# Mutating a minibinder against a Penicillium cell wall galactomannoprotein

The target was a cell wall galactomannoprotein from Penicillium.

Target sequence: MQFKLSTIVGLLAVASPALAVDAVSRIDGFTVLAKDVQTTANSIELTNALSKASDTIDRFYKLHNAERLAKNDLARKGEALAADQQQAACNSFTNYASAATDMLNTVKEKQVDVELVGKGYQMAAHLRALEGVNDDFADLLTELLAPSCGSSLADTIKDLDKLLTSTKKAYTYGLP

Starting binder: MKLTDGEKNVIKIIGKQMKELNDYAKKKLEKSPENPIEVFKEIDSKFKKRQDDNAKALEKIVKAHQ

Predicted starting complex, target first:
């Protein structure tokens, strides 16, 4: 979906990094990053755990950093979205929540391998960062998208946050 | 996979060593909460040989059962 406001502002905005932020494009980017994390985490085995856990952690950082930047950019603009843009962003976030769920379940499944190579504390730190930025981003999305997708968005956010918190707690306790 | 008593003991020792790393890293992060990436680099550097040796030991155990 194209942002009609960006067309009107295009001459000045093209010369400036303060161009209007496309929420759909940013959220679809989170989906790609979450799938990259999931794929790398899924490849973790005891024979490669040190290198693959490190790779997974690097990709995990990219995800929550992208969410933080997107939240800051969207909050700075502060503009309401048109109804069709709201619905498209709702659909994009639902897709992200599904990919993030697969990612978090995979990361949880690999906890023993990650812990045995001494990377559990780094994973816990990144899960805490993702939890925090996801809470902030979700609050912003609720404000921007409530007219079009209110209760469905709220349920999706709640389910993802619950899984994030449980995954973070698993790594916070570490190996028994 | 059925591990020998020796292999179980190696994994137990590795787990204990990595718990010590985890506890050390947590203390460093509490003292330097603004620079977690720098703490990660410090810990990775400090424990590199132990992590490498443990990864090789784990790989050896797995390959013995293939």
């Amino acid at each position: 979906m194209q942002f009609k406001l960006s067309t009107i502002v295009g001459l000045l905005a093209v010369a400036s990094p303060a161009l209007a932020v496309d929420a759909v494009s940013r959220i679809d980017g989170f989906t790609v990053l979450a799938k990259d994390v999931q794929t790398t985490a899924n490849s973790i085995e005891l024979t490669n755990a040190l290198s693959k856990a490190s790779d997974t952690i690097d990709r995990f950082y990219k995800l929550h950093n992208a969410e933080r930047l997107a939240k800051n950019d969207l909050a700075r603009k502060g503009e309401a979205l048109a109804a069709d843009q709201q619905q498209a962003a709702c659909n994009s976030f639902t897709n992200y929540a599904s990919a993030a769920t697969d990612m978090l379940n995979t990361v949880k499944e690999k906890q023993v391998d990650v812990e045995l190579v001494g990377k559990g504390y780094q994973m816990a730190a990144h899960l805490r960062a993702l939890e925090g930025v996801n809470d902030d981003f979700a609050d912003l999305l609720t404000e921007l998208l409530a007219p079009s997708c209110g209760s469905s968005l709220a349920d999706t956010i709640k389910d993802l946050d619950k899984l994030l918190t449980s995954t973070k707690k698993a790594y916070t306790y570490g190996l028994p | 996979m059925k591990l020998t008593d020796g292999e179980k003991n190696v994994i137990k020792i590795i787990g204990k060593q990595m718990k010590e790393l985890n506890d050390y890293a947590k203390k460093k992060l509490e003292k330097s909460p603004e620079n977690p990436i720098e703490v990660f680099k410090e810990i990775d550097s400090k424990f590199k040989k132990r992590q490498d040796d443990n990864a090789k030991a784990l790989e050896k155990i797995v390959k013995a059962h293939q």

Every structure and outcome here came from computer prediction, with nothing measured at the bench.

## Lys26Tyr/Phe40Ile

We begin with Lys26Tyr/Phe40Ile, which sent predicted affinity sharply down from the starting design. On the binder's first helix, Lys26 had hydrogen-bonded to the backbone of target Thr172, whereas tyrosine packed against that residue. On the second helix, Phe40 had covered target Tyr121, Gln122, Ala125 and His126, and isoleucine reached only the first two. Either mutation could have contributed, and the starting design remained the current lead.

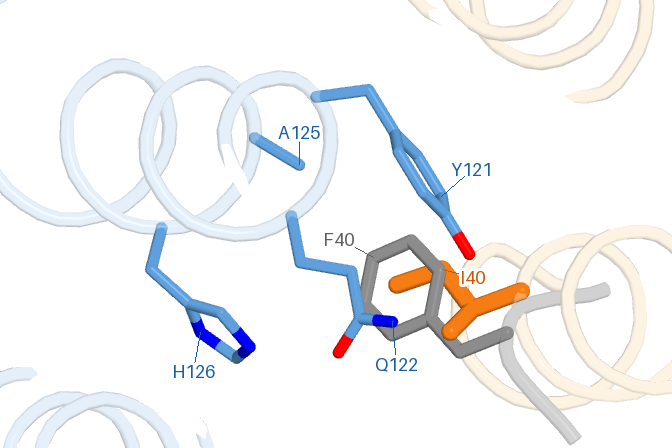
Phe40Ile beside target Tyr121, Gln122, Ala125 and His126, with the old side chain gray, the new one orange and target residues blue. In every panel, a dashed line is a polar contact in that particular model; the discussion ignores those that don't recur across predictions.

## Ile11Phe

With Ile11Phe, predicted affinity fell. Isoleucine had only grazed target Leu116, while the ring packed against both Leu46 and Leu116, and binder Asn22 gained a hydrogen bond to target Glu115. Those added contacts left the decline unexplained.

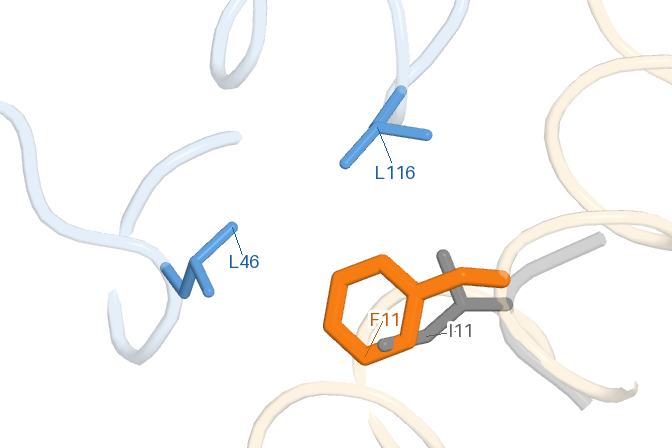
Ile11Phe with target Leu46 and Leu116.

## Glu59Asp

Glu59Asp brought a large fall in predicted affinity. Glutamate had rested against target Thr47, which aspartate, one carbon shorter, hardly reached. Binder Leu29 also lost touch with target Tyr121. Since the charge was unchanged, length probably mattered here.

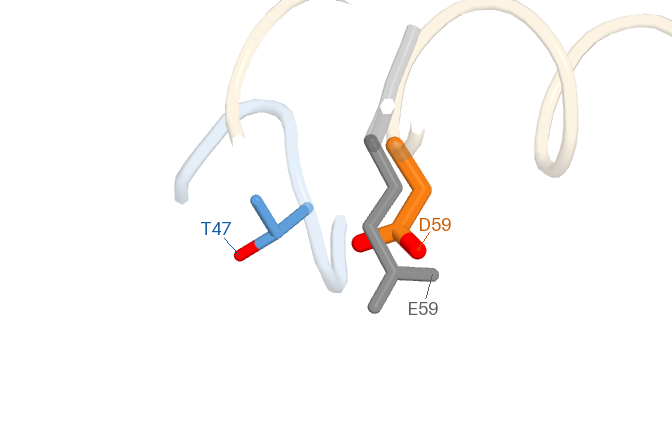
Glu59Asp with target Thr47.

## Ile11Val/Ala55Phe

Predicted affinity dropped steeply for Ile11Val/Ala55Phe. Valine settled against target Leu116, and phenylalanine extended alanine's contact with target Leu50 to Thr47 and Val117. But binder Ile14, Met18 and Leu21 lost their packing on target Leu116, Val117 and Gly118, respectively. Perhaps the ring propped the binder away, though the two mutations were not separated.

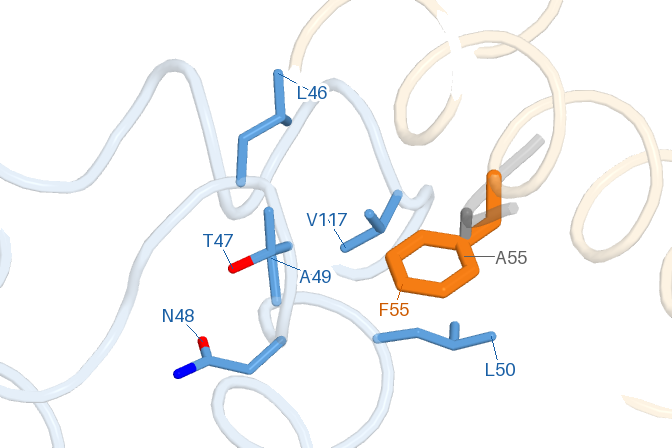
Ala55Phe with target residues Leu46 through Leu50, and Val117.

## Met18Trp

Next came Met18Trp, and predicted affinity fell a long way. Methionine had lain across target Leu116, Val117 and Gly118; with tryptophan, the binder could not be placed reliably. A flexible chain may follow that surface better than a broad, rigid ring.

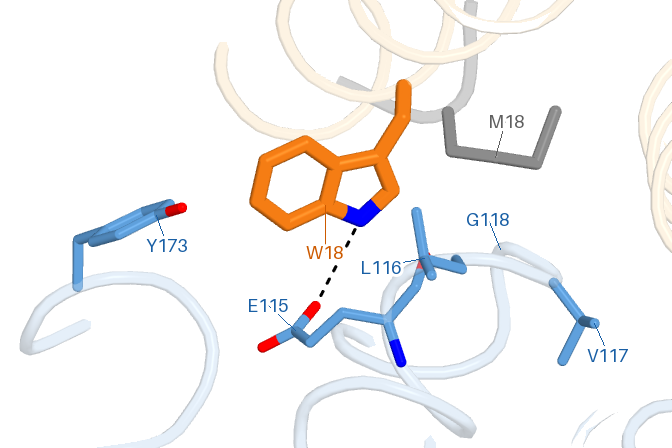
Met18Trp with target Glu115, Leu116, Val117, Gly118 and Tyr173.

## Leu29Ile/Leu58Lys

Leu29Ile/Leu58Lys lowered predicted affinity greatly. The two leucines had packed on target Tyr121 and Leu116, respectively, and the mutant had no dependable binding position. A charge beside Leu116 could be costly, but so could the altered branching at position 29.

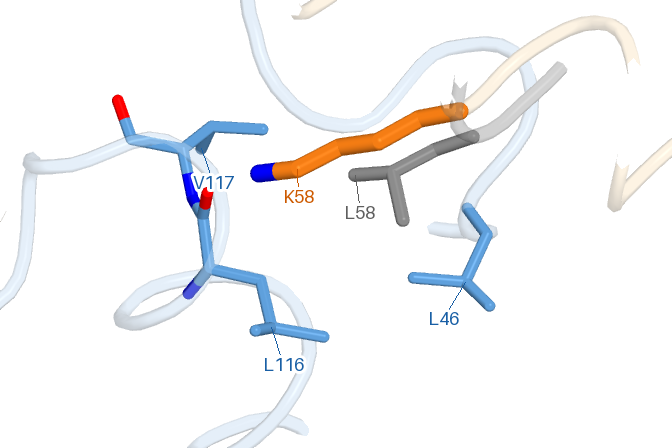
Leu58Lys, overlaid on the earlier design's pose, with target Leu46, Leu116 and Val117.

## Asp52Pro

For Asp52Pro, the fall in predicted affinity was severe. Aspartate had merely brushed target Leu50, yet replacing it left the docking uncertain. Proline lacks the backbone hydrogen that a helix needs for bonding, so it probably disturbed the second helix itself.

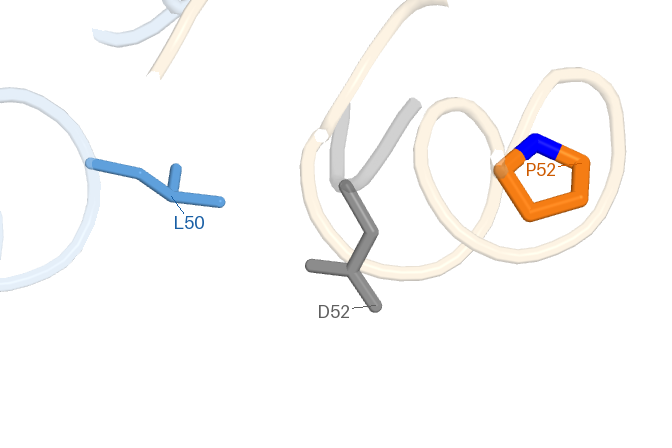
Asp52Pro, overlaid on the earlier design's pose, with target Leu50.

## Leu21Gln/Leu58Ala

Predicted affinity also plunged with Leu21Gln/Leu58Ala. Binder Leu21 had packed against target Gly118 and Tyr121, and binder Leu58 against target Leu116. Making one polar and the other small presumably removed hydrophobic support from both helices, and no trustworthy arrangement emerged.

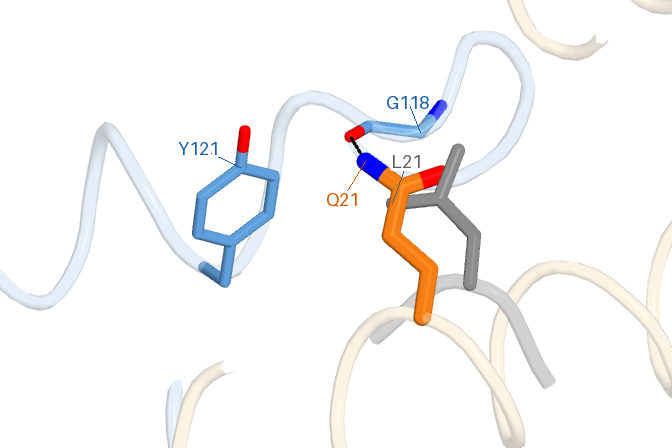
Leu21Gln with target Gly118 and Tyr121.

## Phe40Leu

Phe40Leu cut predicted affinity heavily. The ring had spanned target Tyr121, Gln122, Ala125 and His126, and with leucine the binder's placement became doubtful. Being hydrophobic was apparently not enough; this patch seemed to suit a wide, flat side chain.

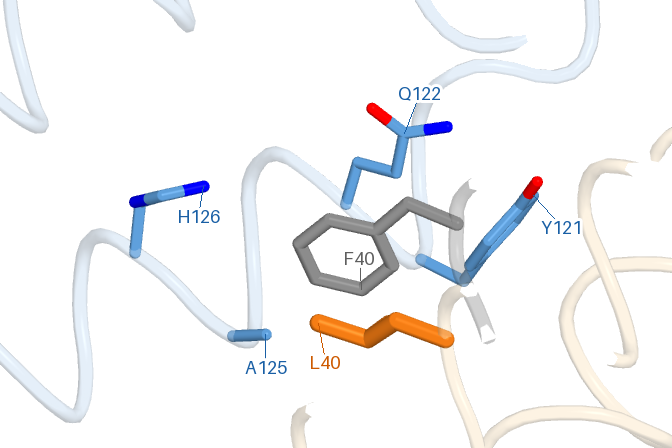
Phe40Leu with target Tyr121, Gln122, Ala125 and His126.

## Ala55Leu

With Ala55Leu, predicted affinity again fell far below the current lead's. Alanine had fitted against target Leu50, while leucine yielded no convincing complex. Taken with the earlier phenylalanine, this suggested little room at position 55.

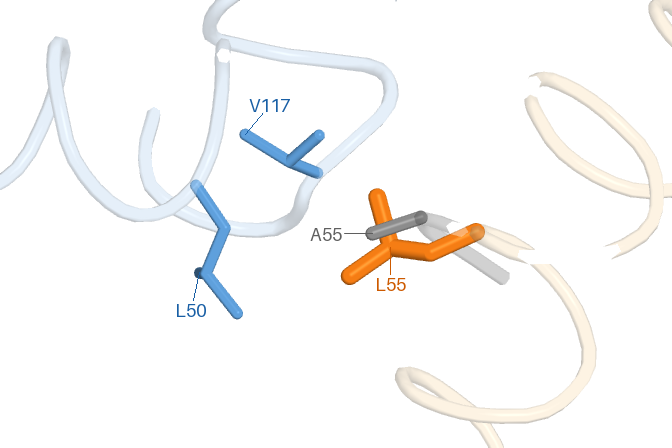
Ala55Leu with target Leu50 and Val117.

## Asn22Ser/Lys26Phe

Asn22Ser/Lys26Phe raised predicted affinity, and this design became the current lead. Position 22 stayed marginal, skimming target Glu115 and Tyr121 instead of Gly120 and Tyr121. Phenylalanine gave up lysine's hydrogen bond but packed against target Tyr121, Ala124 and Thr172, while binder Leu21 lost contact with target Gly118.

The broader packing was a plausible source of the gain, although serine's share was unknown. Recall that the similar tyrosine had been tried at position 26 only alongside Phe40Ile, and had packed on Thr172 alone.

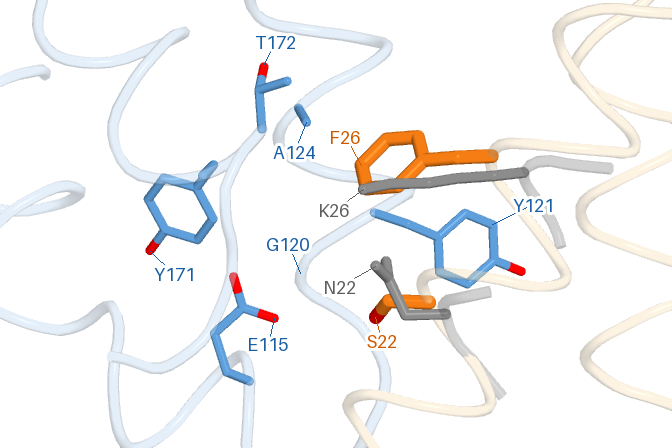
Asn22Ser and Lys26Phe with target Glu115, Gly120, Tyr121, Ala124, Tyr171 and Thr172.

## Ile11Met/Leu58Ile

Against that new lead, Ile11Met/Leu58Ile reduced predicted affinity. Position 11 moved from target Leu116 to Tyr173, while position 58 stayed on Leu116. The whole binder shifted: its Ile14 and Met18 left target Leu116, and Met18 moved from Val117 toward Gly120 and Tyr121. The new contacts apparently did not make up for the old.

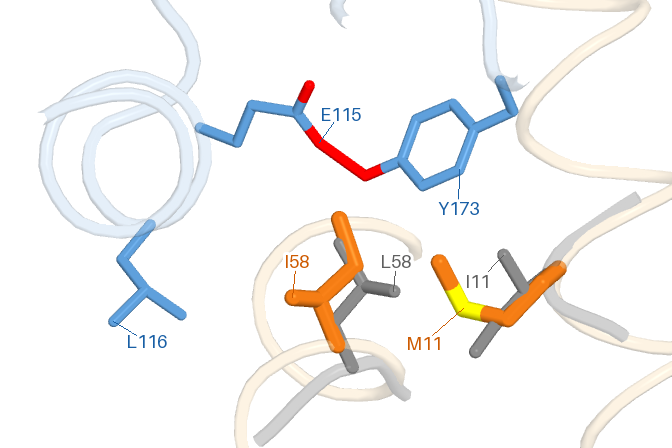
Ile11Met and Leu58Ile, with the earlier binder overlaid on the new pose, near target Glu115, Leu116 and Tyr173.

## Gln51Ile

Predicted affinity rose with Gln51Ile, which joined Ser22 and Phe26 in the current lead. Glutamine had packed on target Leu50 and hydrogen-bonded to the backbone of target Val117; isoleucine kept only the packing. Elsewhere, binder Lys19 gained a hydrogen bond to the backbone of target Tyr173, and binder Met18 lost target Val117. A nonpolar partner for Leu50 may have been worth more than glutamine's bond.

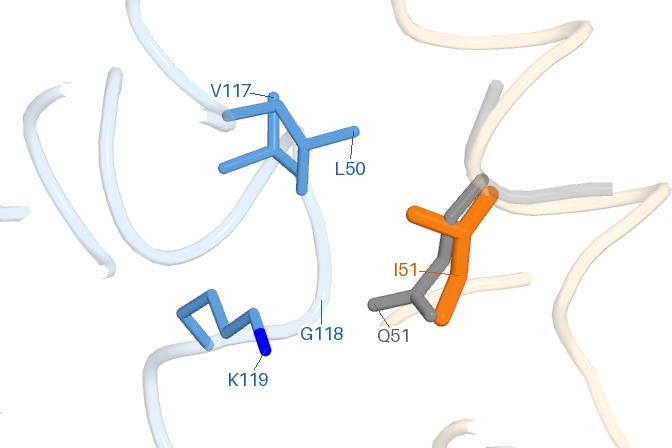
Gln51Ile with target Leu50, Val117, Gly118 and Lys119.

## Ala25Gly

Ala25Gly left predicted affinity about level, so alanine stayed. Without the methyl group, contact with target Tyr121 became faint, but binder Met18 and Leu21 regained target Val117 and Gly118, respectively. These changes may have cancelled out.

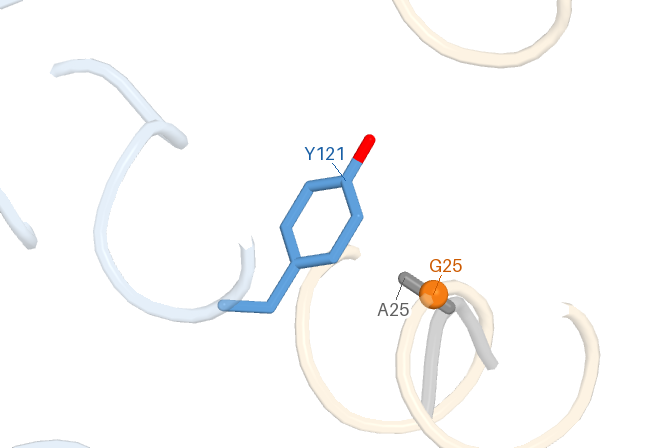
Ala25Gly with target Tyr121.

## Phe40Ile

Tried alone on the current lead, Phe40Ile lowered predicted affinity. Isoleucine held on to target Gln122 but lost Tyr121, Ala125 and His126. A new hydrogen bond from binder Asp44 to target Tyr121 evidently did not compensate. As with leucine, the result pointed to the value of the ring.

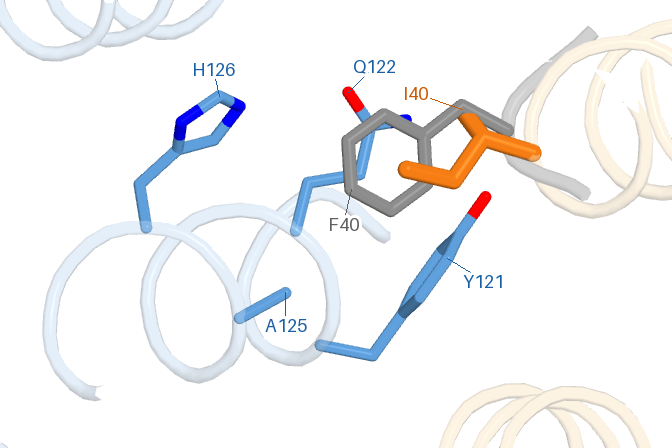
Phe40Ile with target Tyr121, Gln122, Ala125 and His126.

## Asp44Ile/Lys46Leu

A steep fall in predicted affinity followed Asp44Ile/Lys46Leu. Binder Asp44 had formed a salt bridge with target Lys119 and a hydrogen bond with target Gln122, neither possible for isoleucine's side chain. Binder Lys46 had made no consistent target contact. The mutant could not be positioned with confidence, and losing aspartate was the likelier cause, though it was not tested alone.

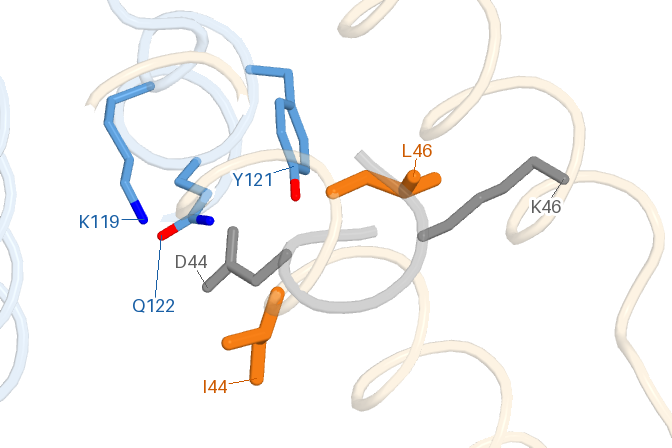
Asp44Ile and Lys46Leu, overlaid on the earlier design's pose, with target Lys119, Tyr121 and Gln122.

## Ile43Gly

With Ile43Gly, predicted affinity declined. Isoleucine had packed against target Tyr121, which glycine scarcely met. Binder Lys19 also lost its bond to target Tyr173, although binder Leu21 recovered target Gly118. Glycine probably both removed useful packing and loosened the helix.

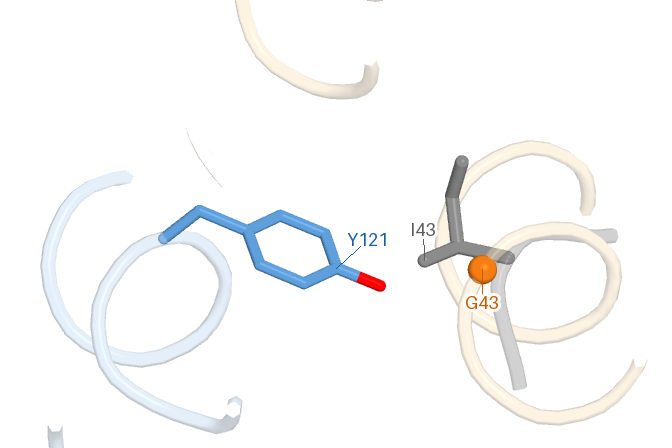
Ile43Gly with target Tyr121.

## The final design: Asn22Ser/Lys26Phe/Gln51Ile

The best design overall carried Asn22Ser/Lys26Phe/Gln51Ile. Its predicted affinity was far above the starting binder's, and its interface was modelled with confidence.

Final binder: MKLTDGEKNVIKIIGKQMKELSDYAFKKLEKSPENPIEVFKEIDSKFKKRIDDNAKALEKIVKAHQ

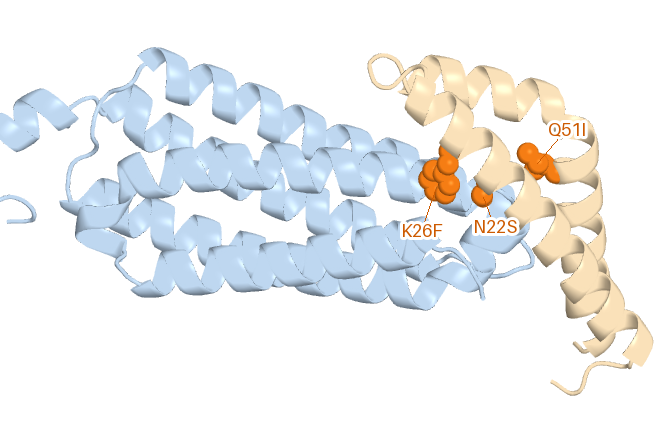
The final complex, with the target pale blue, the binder pale orange and the side chains that differ from the start as orange spheres.

So what did this target want? The predictions favored a hydrophobic cradle around its Tyr121, built from binder Leu21, Ala25, Phe26, Leu29, Phe40 and Ile43. The ring at position 40 and the bulk at 43 had direct support, while Phe26 helped only as part of a pair with Ser22, and Ala25 could give way to glycine.

Around target Leu116, the predictions favored keeping binder Ile11, Ile14, Met18 and Leu58. Target Leu50 was best matched by nonpolar Ile51 and small Ala55, and target Thr47 by the full length of Glu59, with Val62 packing alongside. The preferred design also kept acidic Asp44 facing target Lys119 and Gln122, and bonded its Lys19 to the backbone of target Tyr173.

The predictions argued against extra bulk at binder positions 11, 18 and 55, smaller side chains at 40, 43 and 59, and proline within the second helix. Added contacts were no guarantee of higher predicted affinity, especially where existing packing was lost to make them.